The target was the bacterial ribosome hibernation promoting factor.

Target sequence: MNIEITARHFDLTPELKEHVEKEVAGLTRYFENIIYSEVILDVEKYRQTAEVKARVYKEVITGKADSDDMYASIEMAIDKVKSQLKKYKEKLKERRPEEITETVERATKPETDVDAVDM

Starting minibinder sequence: SPISEEEREHLYRNMKSLYGLTREEADVALEAGLIGVDEDGELRLPEGDSEKMFALIAEWRKRQ

This is the structural model for those sequences.
């Protein structure tokens, strides 16, 4: 899974980058077909903000949190994404088998251009 | 104007989480004007030039 990390208003360190990569990689335990993830880390006043986006075949799952500790903000944002991935997975189980098969096939094809399109 | 104790604690927490700095190291950067808190409570942090801060701290460590 490809992970893109952007830091705004501060310089990203290797230690923080590795932590983010580890936490985002752990999302595959909840949904194995994540196409890519985007992480935006920001500092606004005294608040450290983390926004995590996980792109799955038909949707973009987003979690955002802020605190005085970037590691805590990342954890909270990741927890929100985990909850939404679980909900998305349940939504797929409620579909007809044909629809589930089509979704899996498109999610495994790298040339799919349409992101987060509701069918 | 002087940084309040609350603002200073916020600065320390941010510098620890963002850069792994101790309170003493954060104070070194603060006294050198490389980081700060403005009148609106916004943190002023390195953007693309954190190597100046780390170099200053490394030199300070050598003299301790």
């Amino acid at each position: 899974m490809n992970i893109e990390i952007t830091a705004r208003h501060f310089d990203l360190t290797p230690e923080l980058k590795e932590h983010v990569e580890k936490e985002v990689a752990g999302l595959t335990r909840y949904f194995e077909n994540i196409i890519y993830s985007e992480v935006i880390l920001d500092v606004e006043k005294y608040r450290q903000t983390a926004e995590v986006k996980a792109r799955v075949y038909k949707e973009v799952i987003t979690g955002k949190a802020d605190s005085d500790d970037m590691y805590a903000s990342i954890e909270m944002a990741i927890d929100k994404v985990k909850s939404q991935l679980k909900k998305y997975k349940e939504k797929l189980k409620e579909r007809r088998p044909e629809e589930i098969t089509e979704t899996v096939e498109r999610a495994t094809k790298p040339e799919t251009d349409v992101d987060a399109v509701d069918m | 104007s002087p940084i309040s104790e609350e603002e200073r604690e916020h600065l320390y927490r941010n510098m620890k989480s963002l850069y792994g700095l101790t309170r003493e190291e954060a104070d070194v950067a603060l006294e050198a004007g490389l980081i700060g808190v403005d009148e609106d409570g916004e943190l002023r942090l390195p953007e693309g030039d954190s190597e100046k801060m780390f170099a200053l701290i490394a030199e300070w460590r050598k003299r301790q």

All structures and binding effects described here came from computation, and none was measured.

The first round tried Leu18→Asn in the binder's first helix, and the predicted verdict was strongly detrimental. Leu18 had nestled among the target's Phe10, Val43, Gln48 and Met70, a largely hydrophobic patch. With asparagine there, the binder could not be placed reliably on the target. Asparagine is close to leucine in size, so the likely trouble was its polar amide, which is costly to bury against nonpolar side chains. The starting sequence remained the working design.

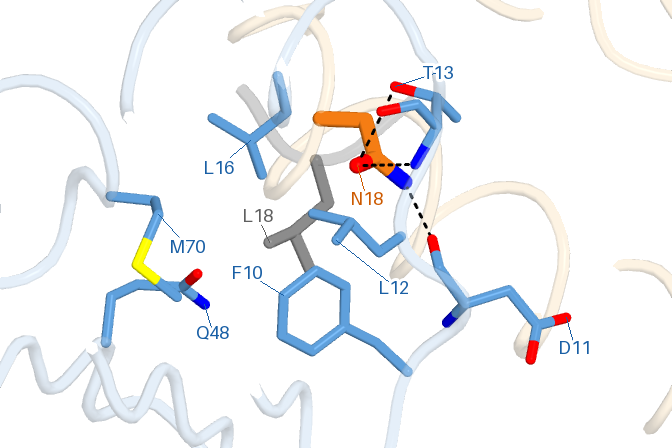
Leu18→Asn is shown with the old side chain in gray, the new one in orange and target residues, including Phe10, Gln48 and Met70, in blue. In every panel, a dashed line is a polar contact in that particular model; the discussion ignores those that don't recur across predictions.

For Ser50→Arg, in the binder's third helix, the direction of predicted binding was downward. Ser50 had rested against the target's Asp11 and hydrogen-bonded to it through both backbone and hydroxyl. Arginine kept the backbone bond and the packing, and reached the target's Thr13, but it lost the side-chain bond and formed no salt bridge in return. Its long side chain may have been awkward at such close quarters, despite the complementary charge. Serine stayed.

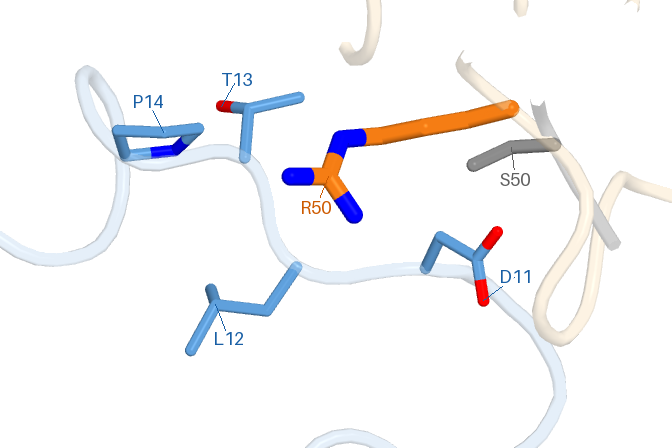
Ser50→Arg is shown beside the target's Asp11, Leu12, Thr13 and Pro14.

Ser50→Ala left the design an about equally good binder in the prediction. Alanine also gave up the hydroxyl's bond to the target's Asp11 while preserving the backbone bond and the packing. The hydroxyl therefore looked dispensable, which suggested that arginine had suffered from something it added, probably bulk. With nothing gained, the working design kept Ser50.

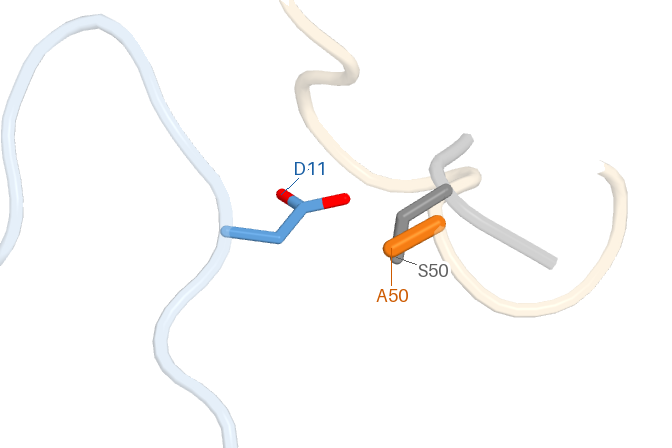
Ser50→Ala is shown next to the target's Asp11.

The next round assessed Glu39→Pro, in a binder loop, and the computed verdict was beneficial. Neither residue made a lasting contact with the target, so direct interactions did not explain the gain. Proline may have stiffened the loop in a useful shape, or removing a negative charge may have helped near a rather acidic target surface. Pro39 was carried forward into the working design.

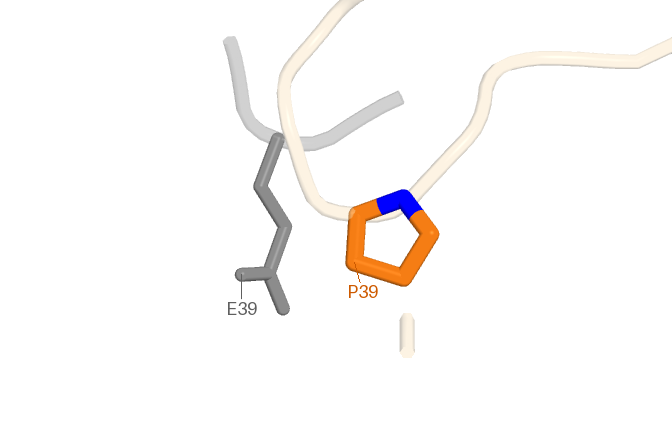
Glu39→Pro is shown with no target residue near enough to be drawn.

With Leu43→Arg, in the binder's second strand, predicted binding went sharply downward. Leu43 had lain against the target's Tyr46, and the arginine variant yielded no trustworthy arrangement of the complex. A long, charged side chain presumably could not reproduce the fit of leucine against that aromatic residue. The change was dropped.

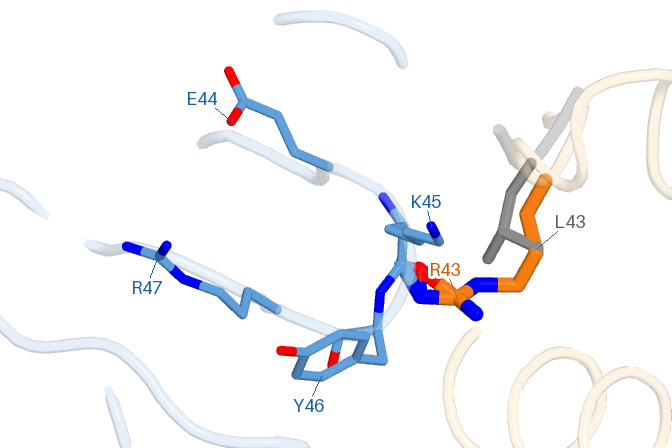
Leu43→Arg is shown with the target's Glu44, Lys45, Tyr46 and Arg47.

Tyr19→Arg, in the first helix, left a binder expected to be much weaker. Tyr19 had donated a hydrogen bond to the backbone of the target's Asp11 and leaned on both Asp11 and Thr13. No dependable binding geometry emerged with arginine. A positive charge near an aspartate might look attractive, but the site seemed to prefer a rigid ring that supplied packing and held a hydroxyl in position. The working design retained Tyr19.

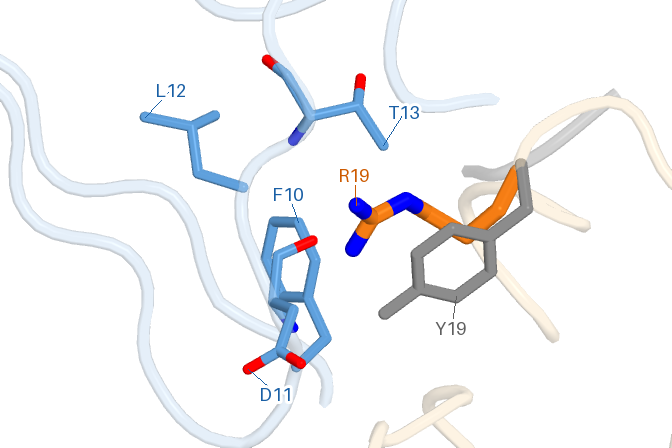
Tyr19→Arg is shown laid onto the earlier design's pose, near the target's Phe10, Asp11, Leu12 and Thr13.

On Ser17→Asp, also in the first helix, the modelled verdict was heavily unfavorable. In the working design, Ser17 hydrogen-bonded to the target's Gln48 and Asp69 and to the backbone of its Met70. The variant found no convincing seat on the target. A serine hydroxyl can both donate and accept hydrogen bonds, whereas a carboxylate only accepts, and this one would probably have been repelled by the target's Asp68 and Asp69. Ser17 was kept.

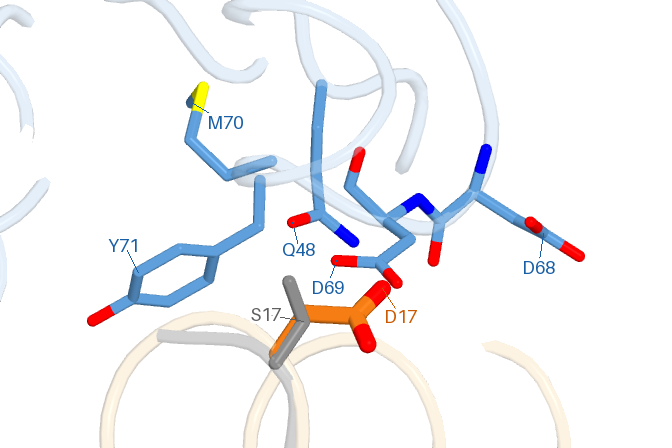
Ser17→Asp is shown superimposed on the earlier design's pose, with target residues including Gln48, Asp68, Asp69 and Met70.

Leu43→Ile sent predicted binding steeply downward. Isoleucine still touched the target's Tyr46, as leucine had, but elsewhere the binder's Asn14 lost its hydrogen bond to the target's Gln48. Moving the side-chain branch closer to the backbone may have shifted how the binder settled. Taken with the arginine result, this suggested that position 43 needed the particular shape of leucine as well as its hydrophobicity. Leucine stayed in place.

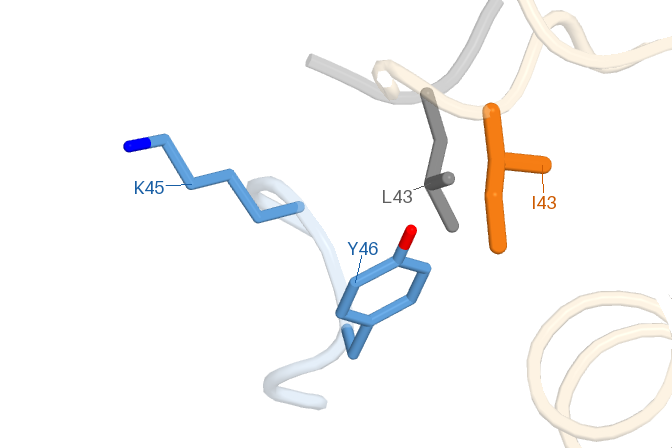
Leu43→Ile is shown beside the target's Lys45 and Tyr46.

Ser50→Glu made the design a far weaker predicted binder. Serine had sat directly against the target's Asp11, hydrogen-bonded to it, and with glutamate the binder's position became uncertain. This fitted the earlier substitutions: small alanine had been tolerated, large arginine had not, and glutamate combined extra length with a charge likely to repel the aspartate. The working design was unchanged.

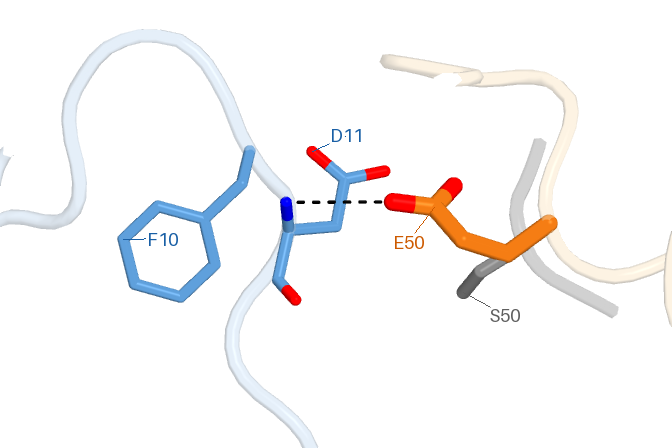
Ser50→Glu is shown with the target's Phe10 and Asp11.

When Leu18→Glu was assessed, the computed verdict was severely detrimental. Leucine in the working design was tucked against the target's Phe10, Gln48 and Met70, while the glutamate variant gave no credible complex. As with asparagine, the probable cost lay in stripping water from a polar group, now a fully charged one, to put it against a greasy surface. Leu18 was retained.

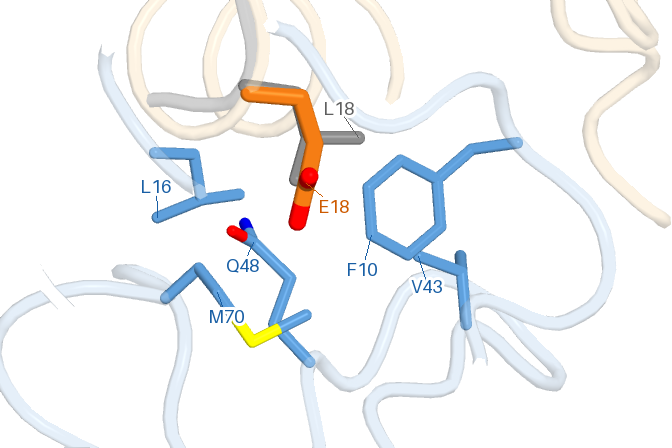
Leu18→Glu is shown laid onto the earlier design's pose, among the target's Phe10, Leu16, Val43, Gln48 and Met70.

For Pro46→Phe, in the loop after the binder's second strand, modelled binding moved downward. Pro46 had made a backbone-to-backbone hydrogen bond with the target's Asp11, whereas phenylalanine held no persistent contact. The losses spread along the binder loop, as Glu47 came away from the target's His9 and the backbone of Asp49 lost its bond to the target's Asp11. The proline ring had probably helped hold this loop in shape, and it stayed in the working design.

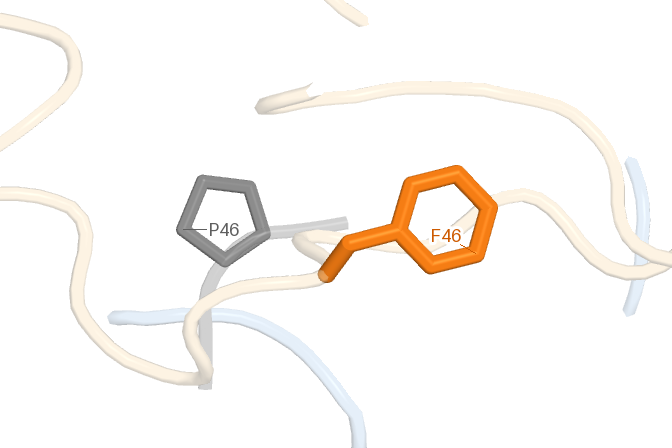
Pro46→Phe is shown with the old binder laid onto the new pose and no target residue close enough to be drawn.

Leu18→Pro left the binder much weaker by prediction. Where leucine had fitted against the target's Phe10, Gln48 and Met70, there was no longer a well-defined interface to inspect. Proline is nonpolar, but it was probably too short to fill the same space, and it tends to disrupt helices. Like asparagine and glutamate, it lacked the projecting hydrophobic side chain of leucine, and it was not adopted.

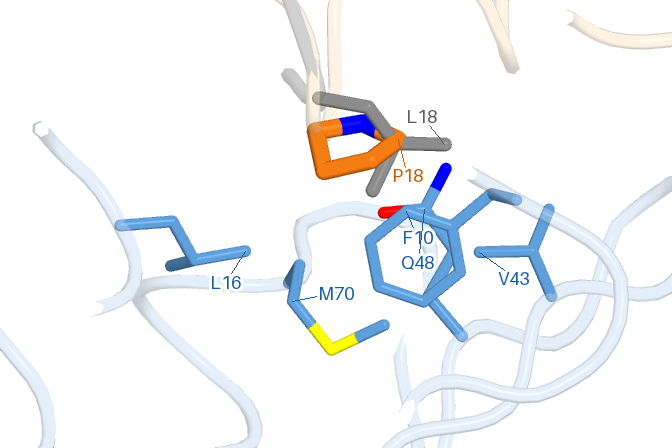
Leu18→Pro is shown facing the target's Phe10, Leu16, Val43, Gln48 and Met70.

The predicted verdict on His10→Trp, in the binder's first helix, was strongly unfavorable. Histidine had rested on the target's Tyr46, and tryptophan kept that contact while extending to the target's Lys45. The contacts alone did not account for the decline. The larger ring may have been hard to accommodate, and touching more of the target evidently did not guarantee a better design. His10 remained.

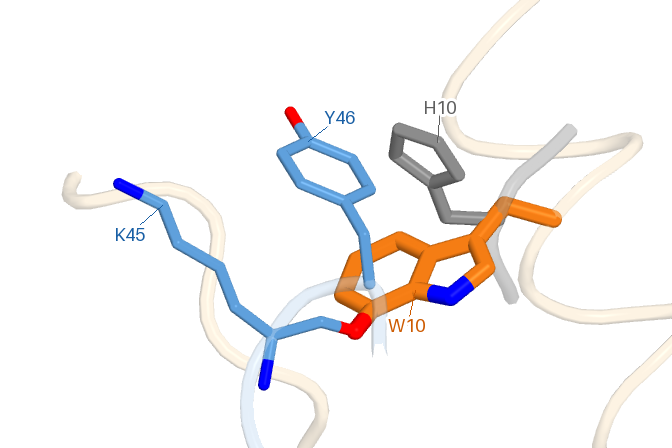
His10→Trp is shown alongside the target's Lys45 and Tyr46.

With Asp49→Thr, in the loop leading into the binder's third helix, predicted binding went sharply upward. Asp49 had hydrogen-bonded through its backbone to the target's Asp11, which brought the two negative side chains close together. Threonine kept the backbone bond and removed the clash of charges, so relief of repulsion was the likeliest explanation. The binder's Tyr19 stopped leaning on the target's Asp11, although it still bonded to that residue's backbone. Thr49 joined Pro39 in the working design.

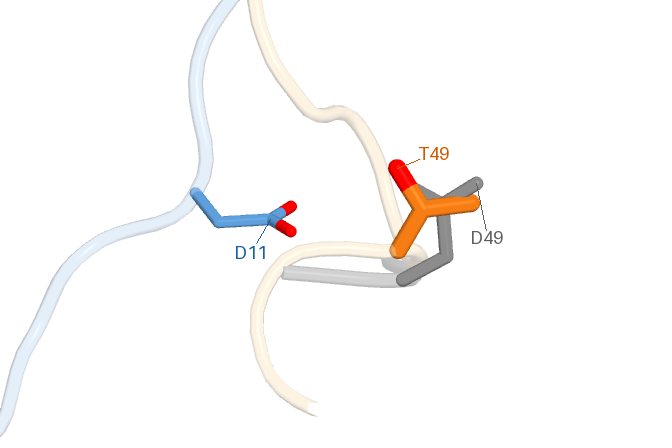
Asp49→Thr is shown next to the target's Asp11.

Ser50→Glu, tried now beside Thr49, again left a binder expected to be far weaker. Serine had still been hydrogen-bonded to the target's Asp11 and pressed against it, and the variant again could not be positioned with any certainty. Removing the neighboring charge on the binder had not made glutamate acceptable, which pointed to the target's aspartate as the source of the conflict. Ser50 stayed.

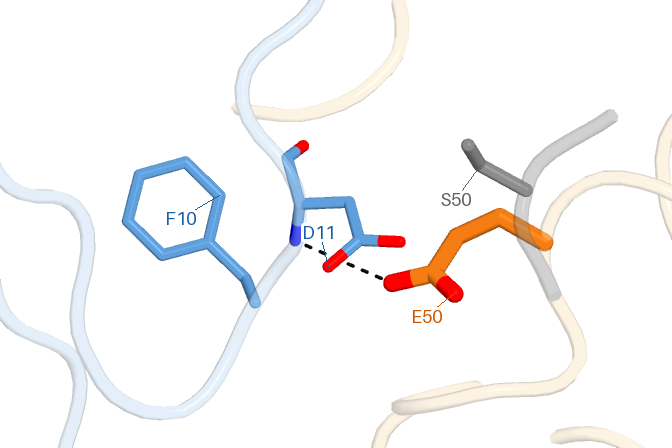
Ser50→Glu is shown near the target's Phe10 and Asp11.

Leu45→Pro, in the loop following the binder's second strand, drew a computed verdict of strongly detrimental. Leucine had covered the target's Phe10 and Val43, while proline made no stable contact. The binder's Asn14 lost its bond to the target's Tyr46 backbone and its packing against Gln48, and the binder's Pro46 lost its backbone bond to the target's Asp11.

Other contacts appeared: the binder's Arg44 bonded to the backbone of the target's His9 and lay against Val43, and the binder's Tyr19 settled back onto the target's Asp11. These evidently did not compensate. Proline had probably both removed a hydrophobic anchor and reshaped the loop, and the working design kept Leu45.

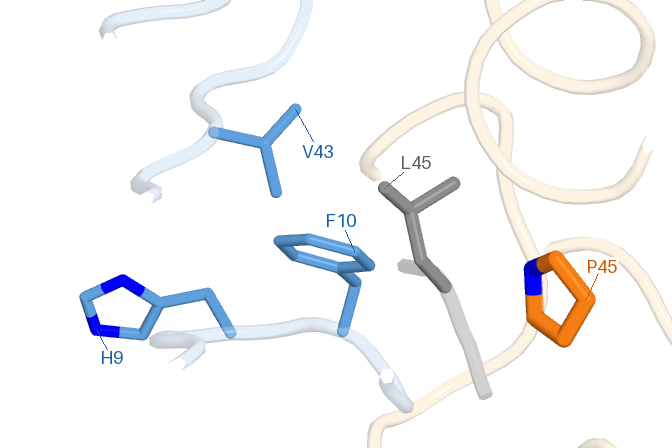
Leu45→Pro is shown with the target's His9, Phe10 and Val43.

For Asn14→Thr, in the binder's first helix, the predicted direction was downward. Asparagine had hydrogen-bonded to both the backbone of the target's Tyr46 and the side chain of its Gln48, and had packed against the latter. Threonine only grazed the target's Val43 and Gln48, and the binder's Leu43 lost contact with the target's Tyr46. The shorter, branched side chain apparently could not span the gap that the amide had bridged. Asn14 was retained.

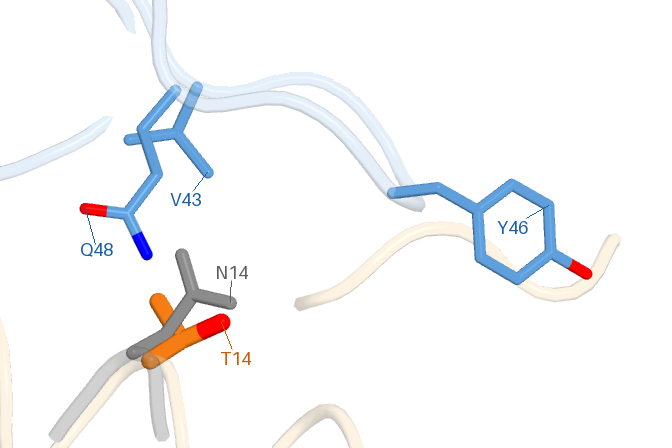
Asn14→Thr is shown beside the target's Val43, Tyr46 and Gln48.

The best design of the run therefore carried Glu39→Pro and Asp49→Thr. It was predicted to be a far better binder than the starting sequence, and its interface was modelled with confidence.

Final sequence: SPISEEEREHLYRNMKSLYGLTREEADVALEAGLIGVDPDGELRLPEGTSEKMFALIAEWRKRQ

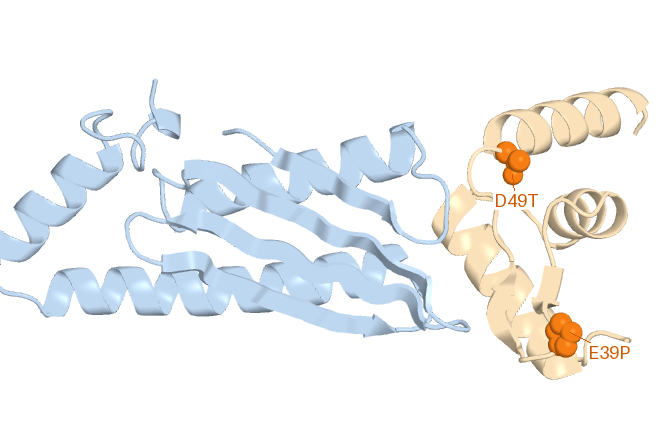
The whole final complex is shown with the target in pale blue, the binder in pale orange and the changed side chains, Pro39 and Thr49, as orange spheres.

Taken together, the predictions favored a binder that met the target's hydrophobic surfaces with well-fitted leucines: Leu18 against Phe10 and Met70, Leu45 against Phe10 and Val43, and Leu43 against Tyr46. Around these they favored polar groups of suitable reach, with the binder's Asn14 amide and Ser17 hydroxyl bonding to the target's Gln48 and nearby backbone, and the binder's Tyr19 bonding to the backbone of the target's Asp11. Histidine was preferred to tryptophan at binder position 10. The binder's Arg13 formed a salt bridge with the target's Asp68 in the final model, and its Glu42 engaged the target's Lys45, although neither position was varied.

Around the target's Asp11, the predictions favored backbone hydrogen bonds from binder residues 46, 48, 49 and 50, with proline at 46, an uncharged residue such as threonine at 49 and a small one, serine or alanine, at 50. Proline also helped at binder position 39, which made no direct contact. They disfavored acidic side chains near the target's Asp11 or Asp69, arginine at binder positions 19, 43 or 50, polar residues at 18, proline in place of Leu18 or Leu45, and even the modest change of shape from leucine to isoleucine at 43.